# An Antibody on the Nitrite Reductase Small Subunit, One Step at a Time

The target is the small subunit of assimilatory nitrite reductase [NAD(P)H] from Pseudomonadota, and the binder is an antibody Fv. Residues are numbered sequentially along each chain.

Target sequence: MTNKHFACKVEDVPTDAAKIVTVSNMPIGVFKLNDGFHALLNICPHKGAALCEGPVCGTTKETDSTEFVYDRAGEIVRCAWHGWEFDIRSGEFLVDPKVKTRRFDVSVEGSDIYVHM

Starting antibody, heavy and light chains: VH: DVQLQESGPSLVKPSQTLSLTCSVTGDSITNDLWSWIRKFPGNRLEYMGFVLDDGFSDYNPSLKSRISITRDTSKNQYYLDLNSVTTEDTATYYCANFGLDYWGQGTLVTVSA VL: DIVLTQSPATLSVTPGNSVSLSCRASQSIGDKLHWYQQKSHESPRLLIKYGTKAQSGIPSRFSGSGSGTDFTLSINSVETEDFGMYFCQQSHLYLYTFGGGTKLEIK

This is the structural model for those sequences.
């Protein structure tokens, strides 16, 4: 059975960074994206760095030409320790989606953000 | 009250796999992340890694080629497997929660021919 | 990796006297330093979290101070039950590291 846990207020979540909270002894980053709020475990799976405390950014992707394109602004968090880039919605490492941090379901009630676990 | 208890063999031969179980009572393992720590002769402590209820895990880089930490939420247990052990893996092994405020009693594992 | 250096390695003290144990981090870790006591044949016991926050049930003679790279555990008026090993641990990186320990022993 999943339970609802208060995380933070909507107003506490920055536009271009995570709000870091502790819920049930878990360090969790709460992000505001254009489709709502998302939550990831604040642990980079490679080296244990604080993933969600890294910059929120986009990423480059290869095209059919030799040109790279910057895309997905605001949808990516980059681990500050080794520069690994993770999809904020899924928690997945962009290079290898089998490498991921845990994602948590989020709900909003009034100005209160809850994580479900 | 949360209680953790390690179980498994006290003697393992070199090149074999060391396998330990941590049994958790008083709380569901879905409510925390769960750790393995070992203490070598000479009192050096080493954090080995952790596991979450959905199988998310992370490991000390010095061990990453040999270690697996897994769980079974239906048994409220989590496990350590350490492959290809040598005498240098002789240590007291502890299970603990992520915050390291609940520890098992520890189990001494000796790796010897 | 974050290296924690504890000093002294051994500290001999007469009960009733006060002592300070040092833990130095190889880089700034903010307040993310925690102290444990381990007596013979026992598991580690968490004493102080986040540099200064004594845990429930810990005698008031234990206190923690410091931030950044230099941390101190102080024991005011050491009692015979306090002898044993003391470890510091960092949580700045979630693959934690421990200090080498300080043995507190009777003089």
């Amino acid at each position: 059975m999943t339970n609802k846990h208060f995380a933070c207020k909507v107003e506490d979540v920055p536009t271009d960074a995570a709000k870091i909270v502790t819920v049930s002894n878990m360090p969790i980053g709460v992000f505001k994206l254009n489709d709502g709020f998302h939550a990831l475990l604040n642990i980079c799976p490679h080296k244990g760095a604080a993933l969600c405390e890294g910059p929120v950014c986009g990423t480059t992707k290869e095209t059919d030409s030799t040109e790279f394109v910057y895309d997905r602004a605001g949808e990516i968090v980059r681990c500050a320790w080794h520069g690994w880039e993770f999809d904020i919605r899924s928690g997945e490492f962009l290079v290898d989606p089998k490498v991921k941090t845990r994602r948590f379901d989020v709900s909003v009630e009034g100005s209160d953000i809850y994580v479900h676990m | 009250d949360v209680q953790l208890q390690e179980s498994g063999p006290s003697l393992v031969k070199p090149s074999q796999t060391l396998s330990l179980t941590c049994s958790v009572t008083g709380d569901s393992i879905t409510n925390d992340l769960w750790s393995w720590i070992r203490k070598f002769p000479g009192n050096r402590l080493e954090y080995m890694g952790f596991v979450l209820d959905d199988g998310f895990s992370d490991y000390n880089p010095s061990l990453k080629s040999r270690i697996s930490i897994t769980r079974d939420t239906s048994k409220n247990q989590y496990y350590l497997d350490l492959n290809s052990v040598t005498t240098e893996d002789t240590a007291t092994y502890y299970c603990a929660n992520f915050g390291l405020d609940y520890w098992g009693q520890g189990t001494l594992v000796t790796v010897s021919a | 990796d974050i290296v924690l250096t504890q000093s002294p390695a051994t500290l001999s003290v007469t009960p009733g006297n006060s002592v300070s144990l040092s833990c130095r981090a190889s880089q700034s870790i903010g307040d993310k330093l925690h102290w444990y006591q381990q007596k013979s044949h026992e598991s580690p016991r968490l004493l102080i979290k986040y540099g200064t926050k004594a845990q429930s049930g810990i005698p008031s003679r234990f206190s923690g101070s410091g931030s950044g790279t230099d941390f101190t555990l102080s024991i005011n008026s050491v009692e015979t039950e306090d002898f044993g090993m003391y470890f510091c641990q960092q949580s700045h990186l979630y693959l934690y590291t421990f200090g080498g320990g300080t043995k507190l022993e009777i003089k």

All structures and binding effects here were computed, not measured, and only experiments could confirm them.

## CDR-H1, CDR-H2 and the light-chain edge

The first step paired heavy-chain L52K with light-chain L95Q. In the starting design, heavy-chain L52, in CDR-H2, lay against target M26 and R102, while light-chain L95, in CDR-L3, rested on target K47. The predicted verdict on L52K with L95Q was strongly reduced binding, so the starting design remained the current lead. The variant's placement was too uncertain to reveal new contacts. Both substitutions swapped a greasy side chain for a polar one, which probably suited M26 poorly, but the pair cannot be separated.

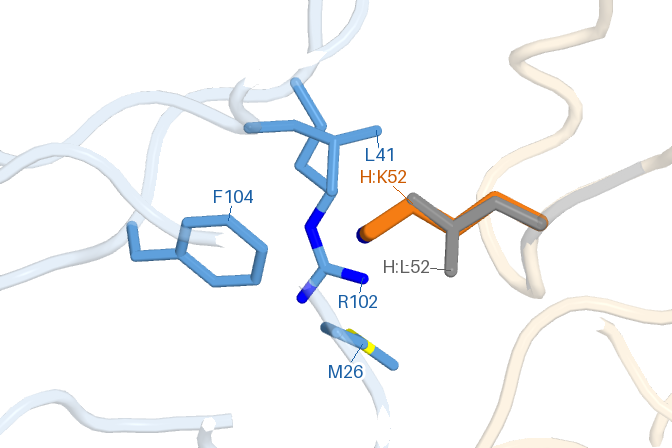
Heavy-chain L52K laid onto the earlier design's pose, with the old side chain in gray, the new one in orange, and target M26, L41, R102 and F104 in blue. Only one of the repeated predictions is pictured each time, with dashes for its possible hydrogen bonds; the description keeps to bonds found in a majority of the models.

The next step was heavy-chain L33T. L33, in CDR-H1, also touched target M26. What L33T did, basically, was reduce predicted binding, and the current lead stayed as it was. Again the new side chain could not be placed dependably. Threonine is smaller and more polar than leucine, so it probably covered the greasy methionine less well.

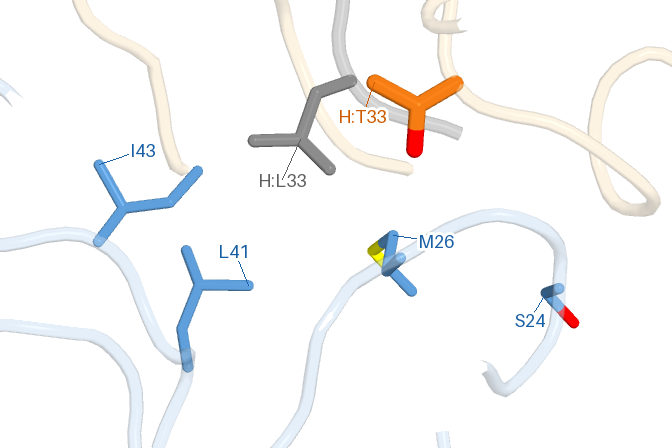
Heavy-chain L33T, with target S24, M26, L41 and I43.

Attention then moved to light-chain K32Y. K32, in CDR-L1, made only glancing contact with target E53. For the K32Y variant, binding to the target was predicted to deteriorate sharply, and the substitution was not carried forward. No reliable new contacts could be read. Tyrosine has no positive charge to offer the acidic E53, and that loss may be part of the reason.

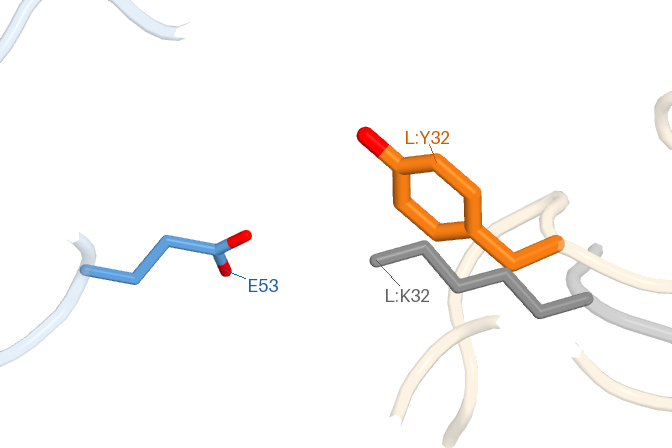
Light-chain K32Y, with target E53.

The following step joined heavy-chain F50I to light-chain L93F. Heavy-chain F50, in CDR-H2, pressed against target I43; light-chain L93, in CDR-L3, sat against target A49 and W81. What F50I with L93F did to binding, by prediction, was weaken it, so the starting design was still the current lead. The new side chains had no trustworthy placement. The smaller residue at 50 or the bulkier one at 93 could be at fault, and this step cannot say which.

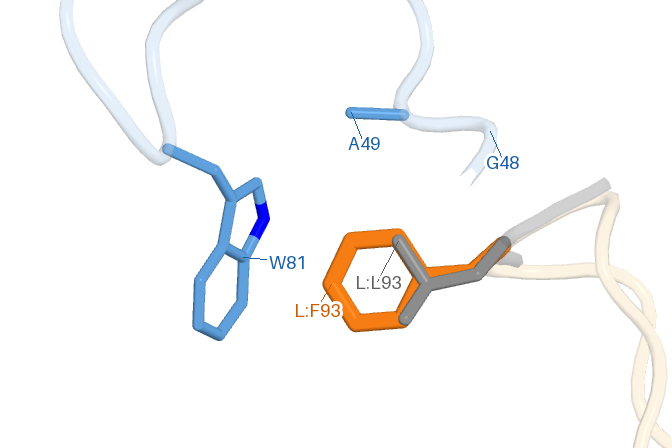
Light-chain L93F, with target G48, A49 and W81.

## The C44–G48 loop and its neighbors

Heavy-chain D58M came next. D58, in CDR-H2, lay loosely near the target loop running from C44 through P45, H46 and K47 to G48. The predicted verdict on D58M was improved binding, and the variant became the current lead. M58 settled against target P45 and G48. A greasy side chain probably suits proline better than a charged one does.

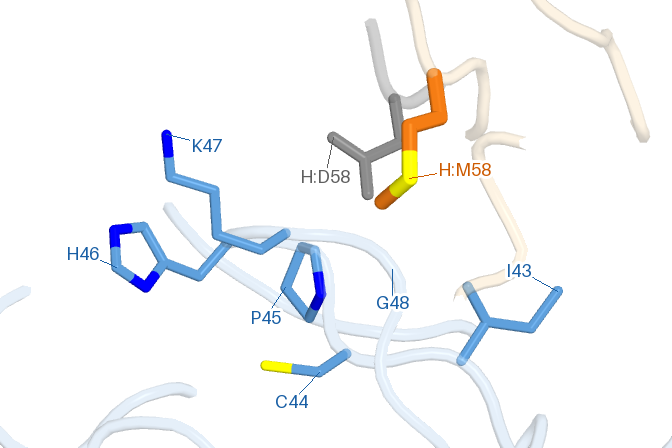
Heavy-chain D58M, with target I43, C44, P45, H46, K47 and G48.

With M58 in place, a step combined heavy-chain L52R and D53G, neighbors in CDR-H2. L52 touched target M26 and R102, and D53 formed a salt bridge with R102. What L52R with D53G did, basically, was cut predicted binding heavily, so the D58M design remained the current lead. New contacts could not be assigned with confidence. Together the substitutions removed a greasy side chain beside M26 and an acid facing R102; either loss could have contributed.

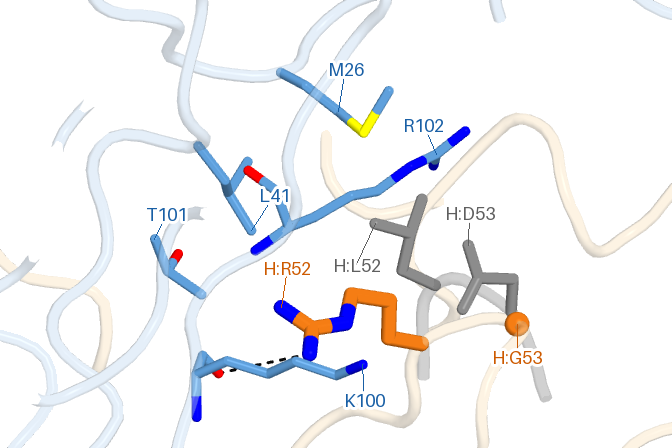
Heavy-chain L52R and D53G, with target M26, L41, K100, T101 and R102.

The next substitution was light-chain Y94L, in CDR-L3. Y94 reached target P27, I43, G48 and A50, and its backbone shared a hydrogen bond with the backbone of G48. For the Y94L variant, predicted binding to the target deteriorated greatly, and Y94 was kept. L94 held on to I43 alone; the other contacts, including the backbone hydrogen bond, were gone. Leucine lacks both tyrosine's aromatic ring and its hydroxyl, and this step could not show which mattered more.

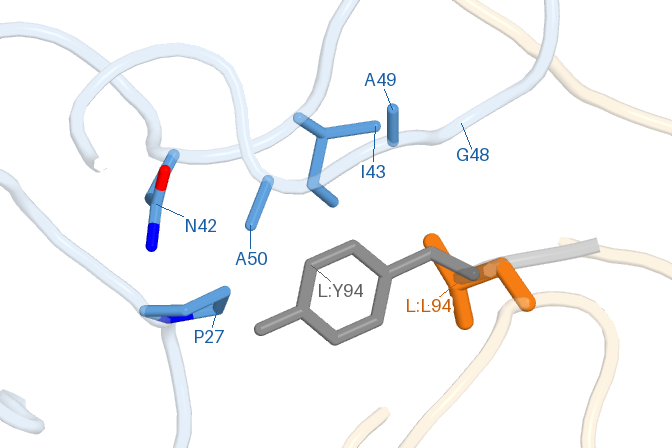
Light-chain Y94L, with target P27, N42, I43, G48, A49 and A50.

## CDR-H1 and CDR-H3 around N25

Heavy-chain N31Q followed. N31, in CDR-H1, came only lightly near target S24 and M26. What N31Q did to predicted binding was leave it about as it was, so the D58M design stayed the current lead. The side chain of Q31 did find new partners, hydrogen bonding to target H5 and to the backbone of target M117. These bonds may have done little more than replace hydrogen bonds with water.

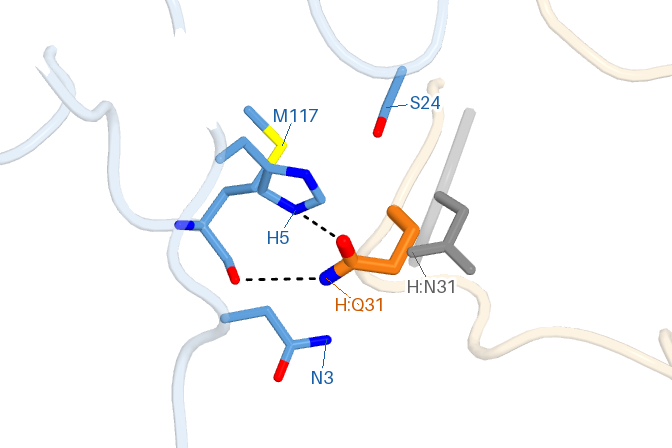
Heavy-chain N31Q, with target N3, H5, S24 and M117.

A step in CDR-H3 then brought in heavy-chain G99F and D101E together. Neither G99 nor D101 had steady contact with the target. The predicted verdict on G99F with D101E was improved binding, and both substitutions joined D58M in a new current lead. F99 lay against target N25, and E101 formed a hydrogen bond to the same residue. Glycine has no side chain to contribute, so phenylalanine probably added useful surface, though the share owed to each substitution is unknown.

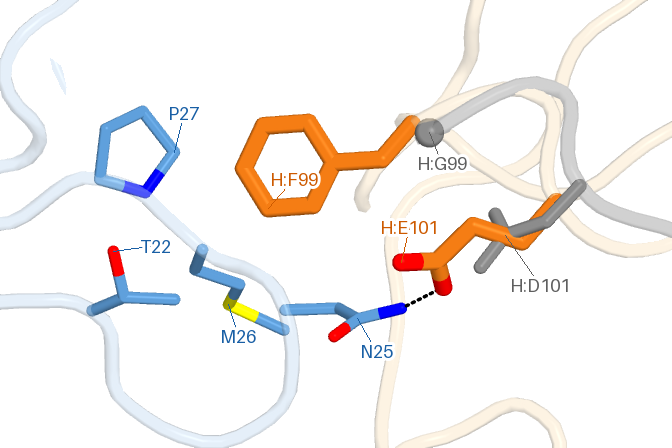
Heavy-chain G99F and D101E, with target T22, N25, M26 and P27.

## CDR-H2 facing CDR-L3

The next step paired heavy-chain F56S with light-chain Y94F. F56, in CDR-H2, covered target L41, I43, P45 and T101; Y94 kept the contacts described earlier. What F56S with Y94F did, basically, was reduce predicted binding by a large margin, and neither was carried forward. S56 had no steady target contact, whereas F94 kept all of tyrosine's contacts and added A49. Elsewhere on the heavy chain, D53 gained M26 and F99 gained P27, but L52 lost M26. Serine is probably too small and polar to replace phenylalanine's surface, though the pair leaves the blame shared.

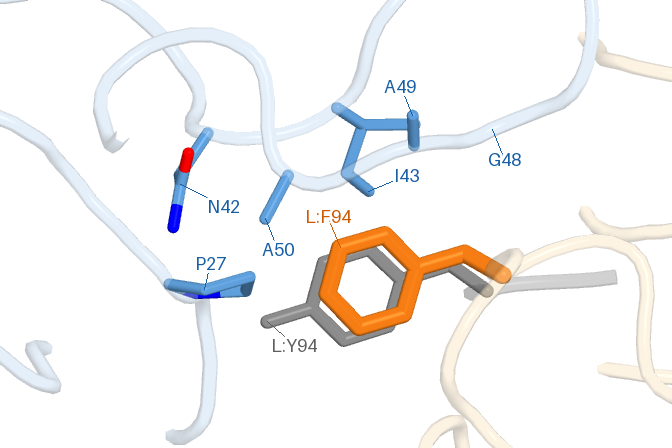
Light-chain Y94F, from the step that also carried heavy-chain F56S, with target P27, N42, I43, G48, A49 and A50.

Light-chain Y94F was then tried alone, against the same Y94 contacts. For the Y94F variant, binding to the target was again predicted to deteriorate greatly, so the current lead held. F94 kept I43, G48 and the backbone hydrogen bond, gained A49, and lost P27 and A50. On the heavy chain, D54 gained a salt bridge with R102 and M58 gained I43, while M58 lost K47 and G48 and L52 lost M26. The substitution removes only a hydroxyl, which therefore probably matters, but the contacts do not show how.

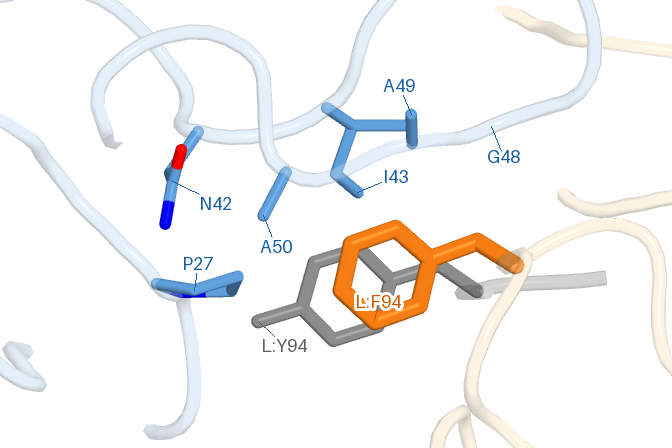
Light-chain Y94F on its own, with target P27, N42, I43, G48, A49 and A50.

Light-chain L95D came next. In the current lead, L95 lay lightly near target K47 and G48. What L95D did to binding, by prediction, was weaken it, and L95 was retained. D95 stayed loosely near K47 but no longer reached G48. An acid beside a lysine might have been expected to help, so the contacts do not readily explain this result.

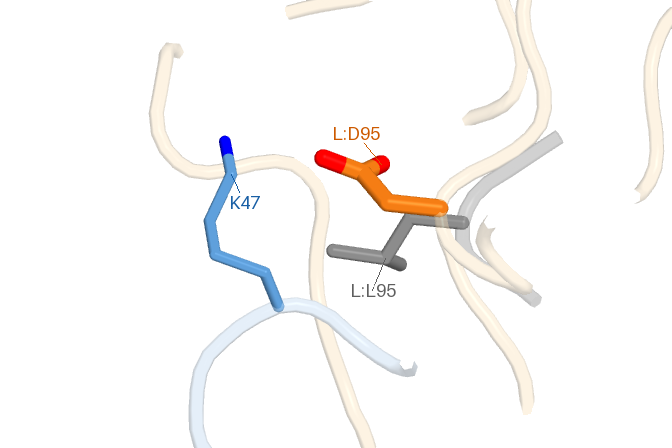
Light-chain L95D, with target K47.

The next pairing was heavy-chain L52Q with light-chain H92L. L52 still covered target M26 and R102, while H92, in CDR-L3, sat loosely near target G48, A50 and W81. The predicted verdict on L52Q with H92L was reduced binding, leaving the current lead unchanged. Q52 kept only light contact with L41 and R102, while L92 settled against W81. Glutamine's polarity probably suited M26 poorly, and the new contact at W81 did not make up the difference.

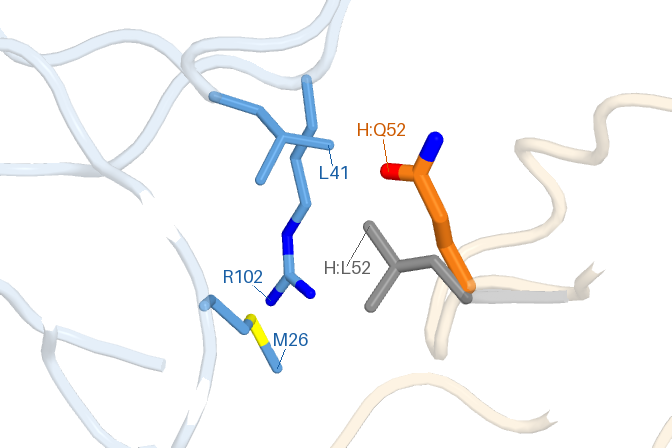
Heavy-chain L52Q, with target M26, L41 and R102.

Heavy-chain L52E and F56T were then combined. L52 touched M26 and R102, and F56 spanned L41, I43, P45 and T101 on the target. What L52E with F56T did, basically, was lower predicted binding severely, so neither entered the current lead. Their new contacts could not be placed reliably. Both substitutions gave up greasy surface, a likely cost that glutamate's charge, opposite to that of R102, did not visibly repay.

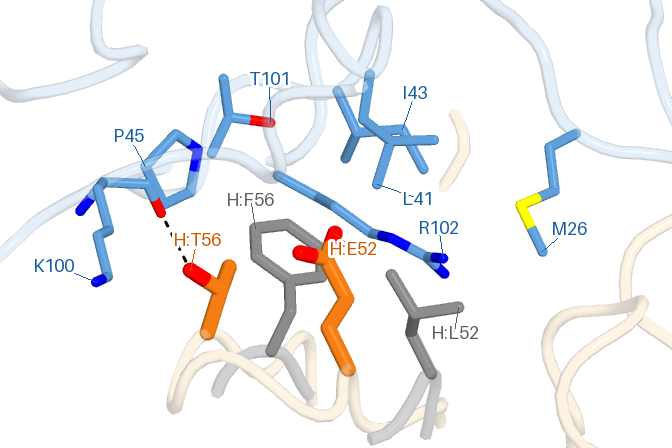
Heavy-chain L52E and F56T, with target M26, L41, I43, P45, K100, T101 and R102.

## CDR-L1 and the outer edge of CDR-H1

A light-chain step joined K32L to L95W. In the current lead, K32 formed a salt bridge with target E53, and L95 lay lightly near K47 and G48. For the K32L and L95W variant, binding to the target was predicted to deteriorate, and both were set aside. L32 had no steady contact, though W95 rested firmly on K47 and G48. On the heavy chain, F50 gained L41, F56 exchanged L41 for R102, M58 lost K47, and the salt bridge to R102 passed from D53 to D54. The lost charge pairing at E53 probably outweighed tryptophan's added contact.

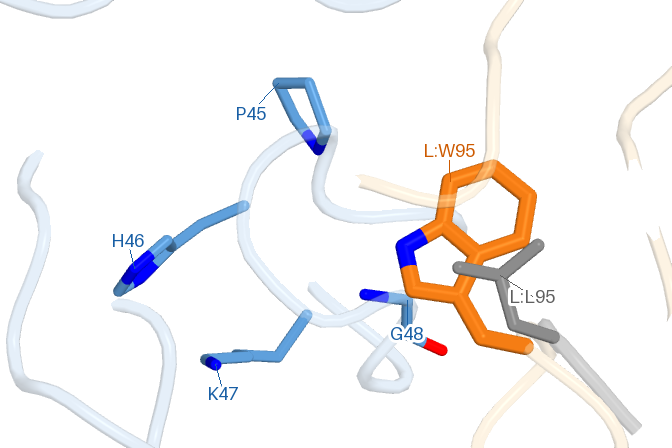
Light-chain L95W, with target P45, H46, K47 and G48.

The next step brought together heavy-chain N31V and light-chain S28A. N31 lay lightly near target S24, N25 and M26; S28, in CDR-L1, had no steady target contact. What N31V with S28A did to predicted binding was strengthen it, and both entered the current lead. The backbone of V31 formed a hydrogen bond to S24, and its side chain lay against M117; A28 still touched nothing steadily. Nearby, T30 gained a hydrogen bond to N25, and L33 and F50 gained L41, while D53 lost its salt bridge and M58 lost K47 and G48. Valine's greasy side chain probably suited M117, but S28A was not tested separately.

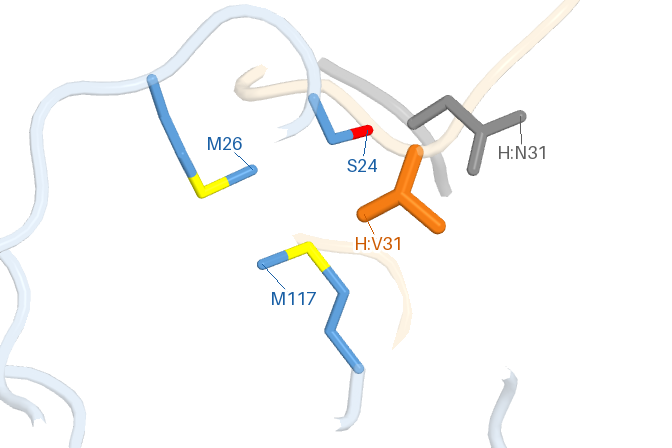
Heavy-chain N31V, with target S24, M26 and M117.

That was the last step, and its variant is the best design overall. It carries heavy-chain N31V, D58M, G99F and D101E with light-chain S28A, and its predicted binding is far better than the starting design's.

Final antibody, heavy and light chains: VH: DVQLQESGPSLVKPSQTLSLTCSVTGDSITVDLWSWIRKFPGNRLEYMGFVLDDGFSMYNPSLKSRISITRDTSKNQYYLDLNSVTTEDTATYYCANFFLEYWGQGTLVTVSA VL: DIVLTQSPATLSVTPGNSVSLSCRASQAIGDKLHWYQQKSHESPRLLIKYGTKAQSGIPSRFSGSGSGTDFTLSINSVETEDFGMYFCQQSHLYLYTFGGGTKLEIK

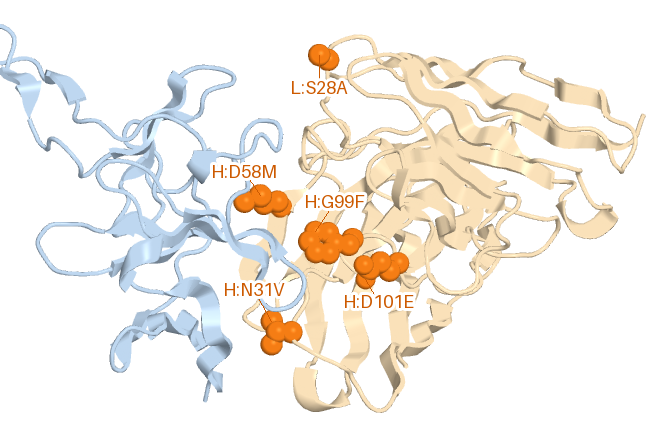
The whole final complex, with the target in pale blue, the antibody in pale orange, and the side chains that differ from the start as orange spheres.

## What this target wants from a binder

The predictions favor a greasy heavy-chain surface over target M26, L41, I43 and P45. L33 is best left as leucine, since threonine alone weakened predicted binding. Every polar replacement at L52 also came out worse, as did both small polar ones at F56, though always alongside another substitution. M58 is the clearest gain, having been tested alone. F50 is better left in place, but its evidence is shared with L93F.

Target R102 appears to welcome an acid. D54 fills that role in the final design; D53 is less certain, because its salt bridge disappeared as predicted binding improved. Around N25 and M117, F99, E101 and V31 accompany gains, but none was isolated. Glutamine at 31 shows that new hydrogen bonds alone need not help.

On the light chain, the predictions strongly favor keeping Y94, ring and hydroxyl together: neither leucine nor phenylalanine sufficed. K32 should stay positively charged opposite E53. L95 is best kept near K47, since an acid there was unfavorable and the glutamine and tryptophan variants, each tested in a pair, also fell short. Above all, avoid trading the greasy center for polar groups, or judging a substitution by its new contacts alone.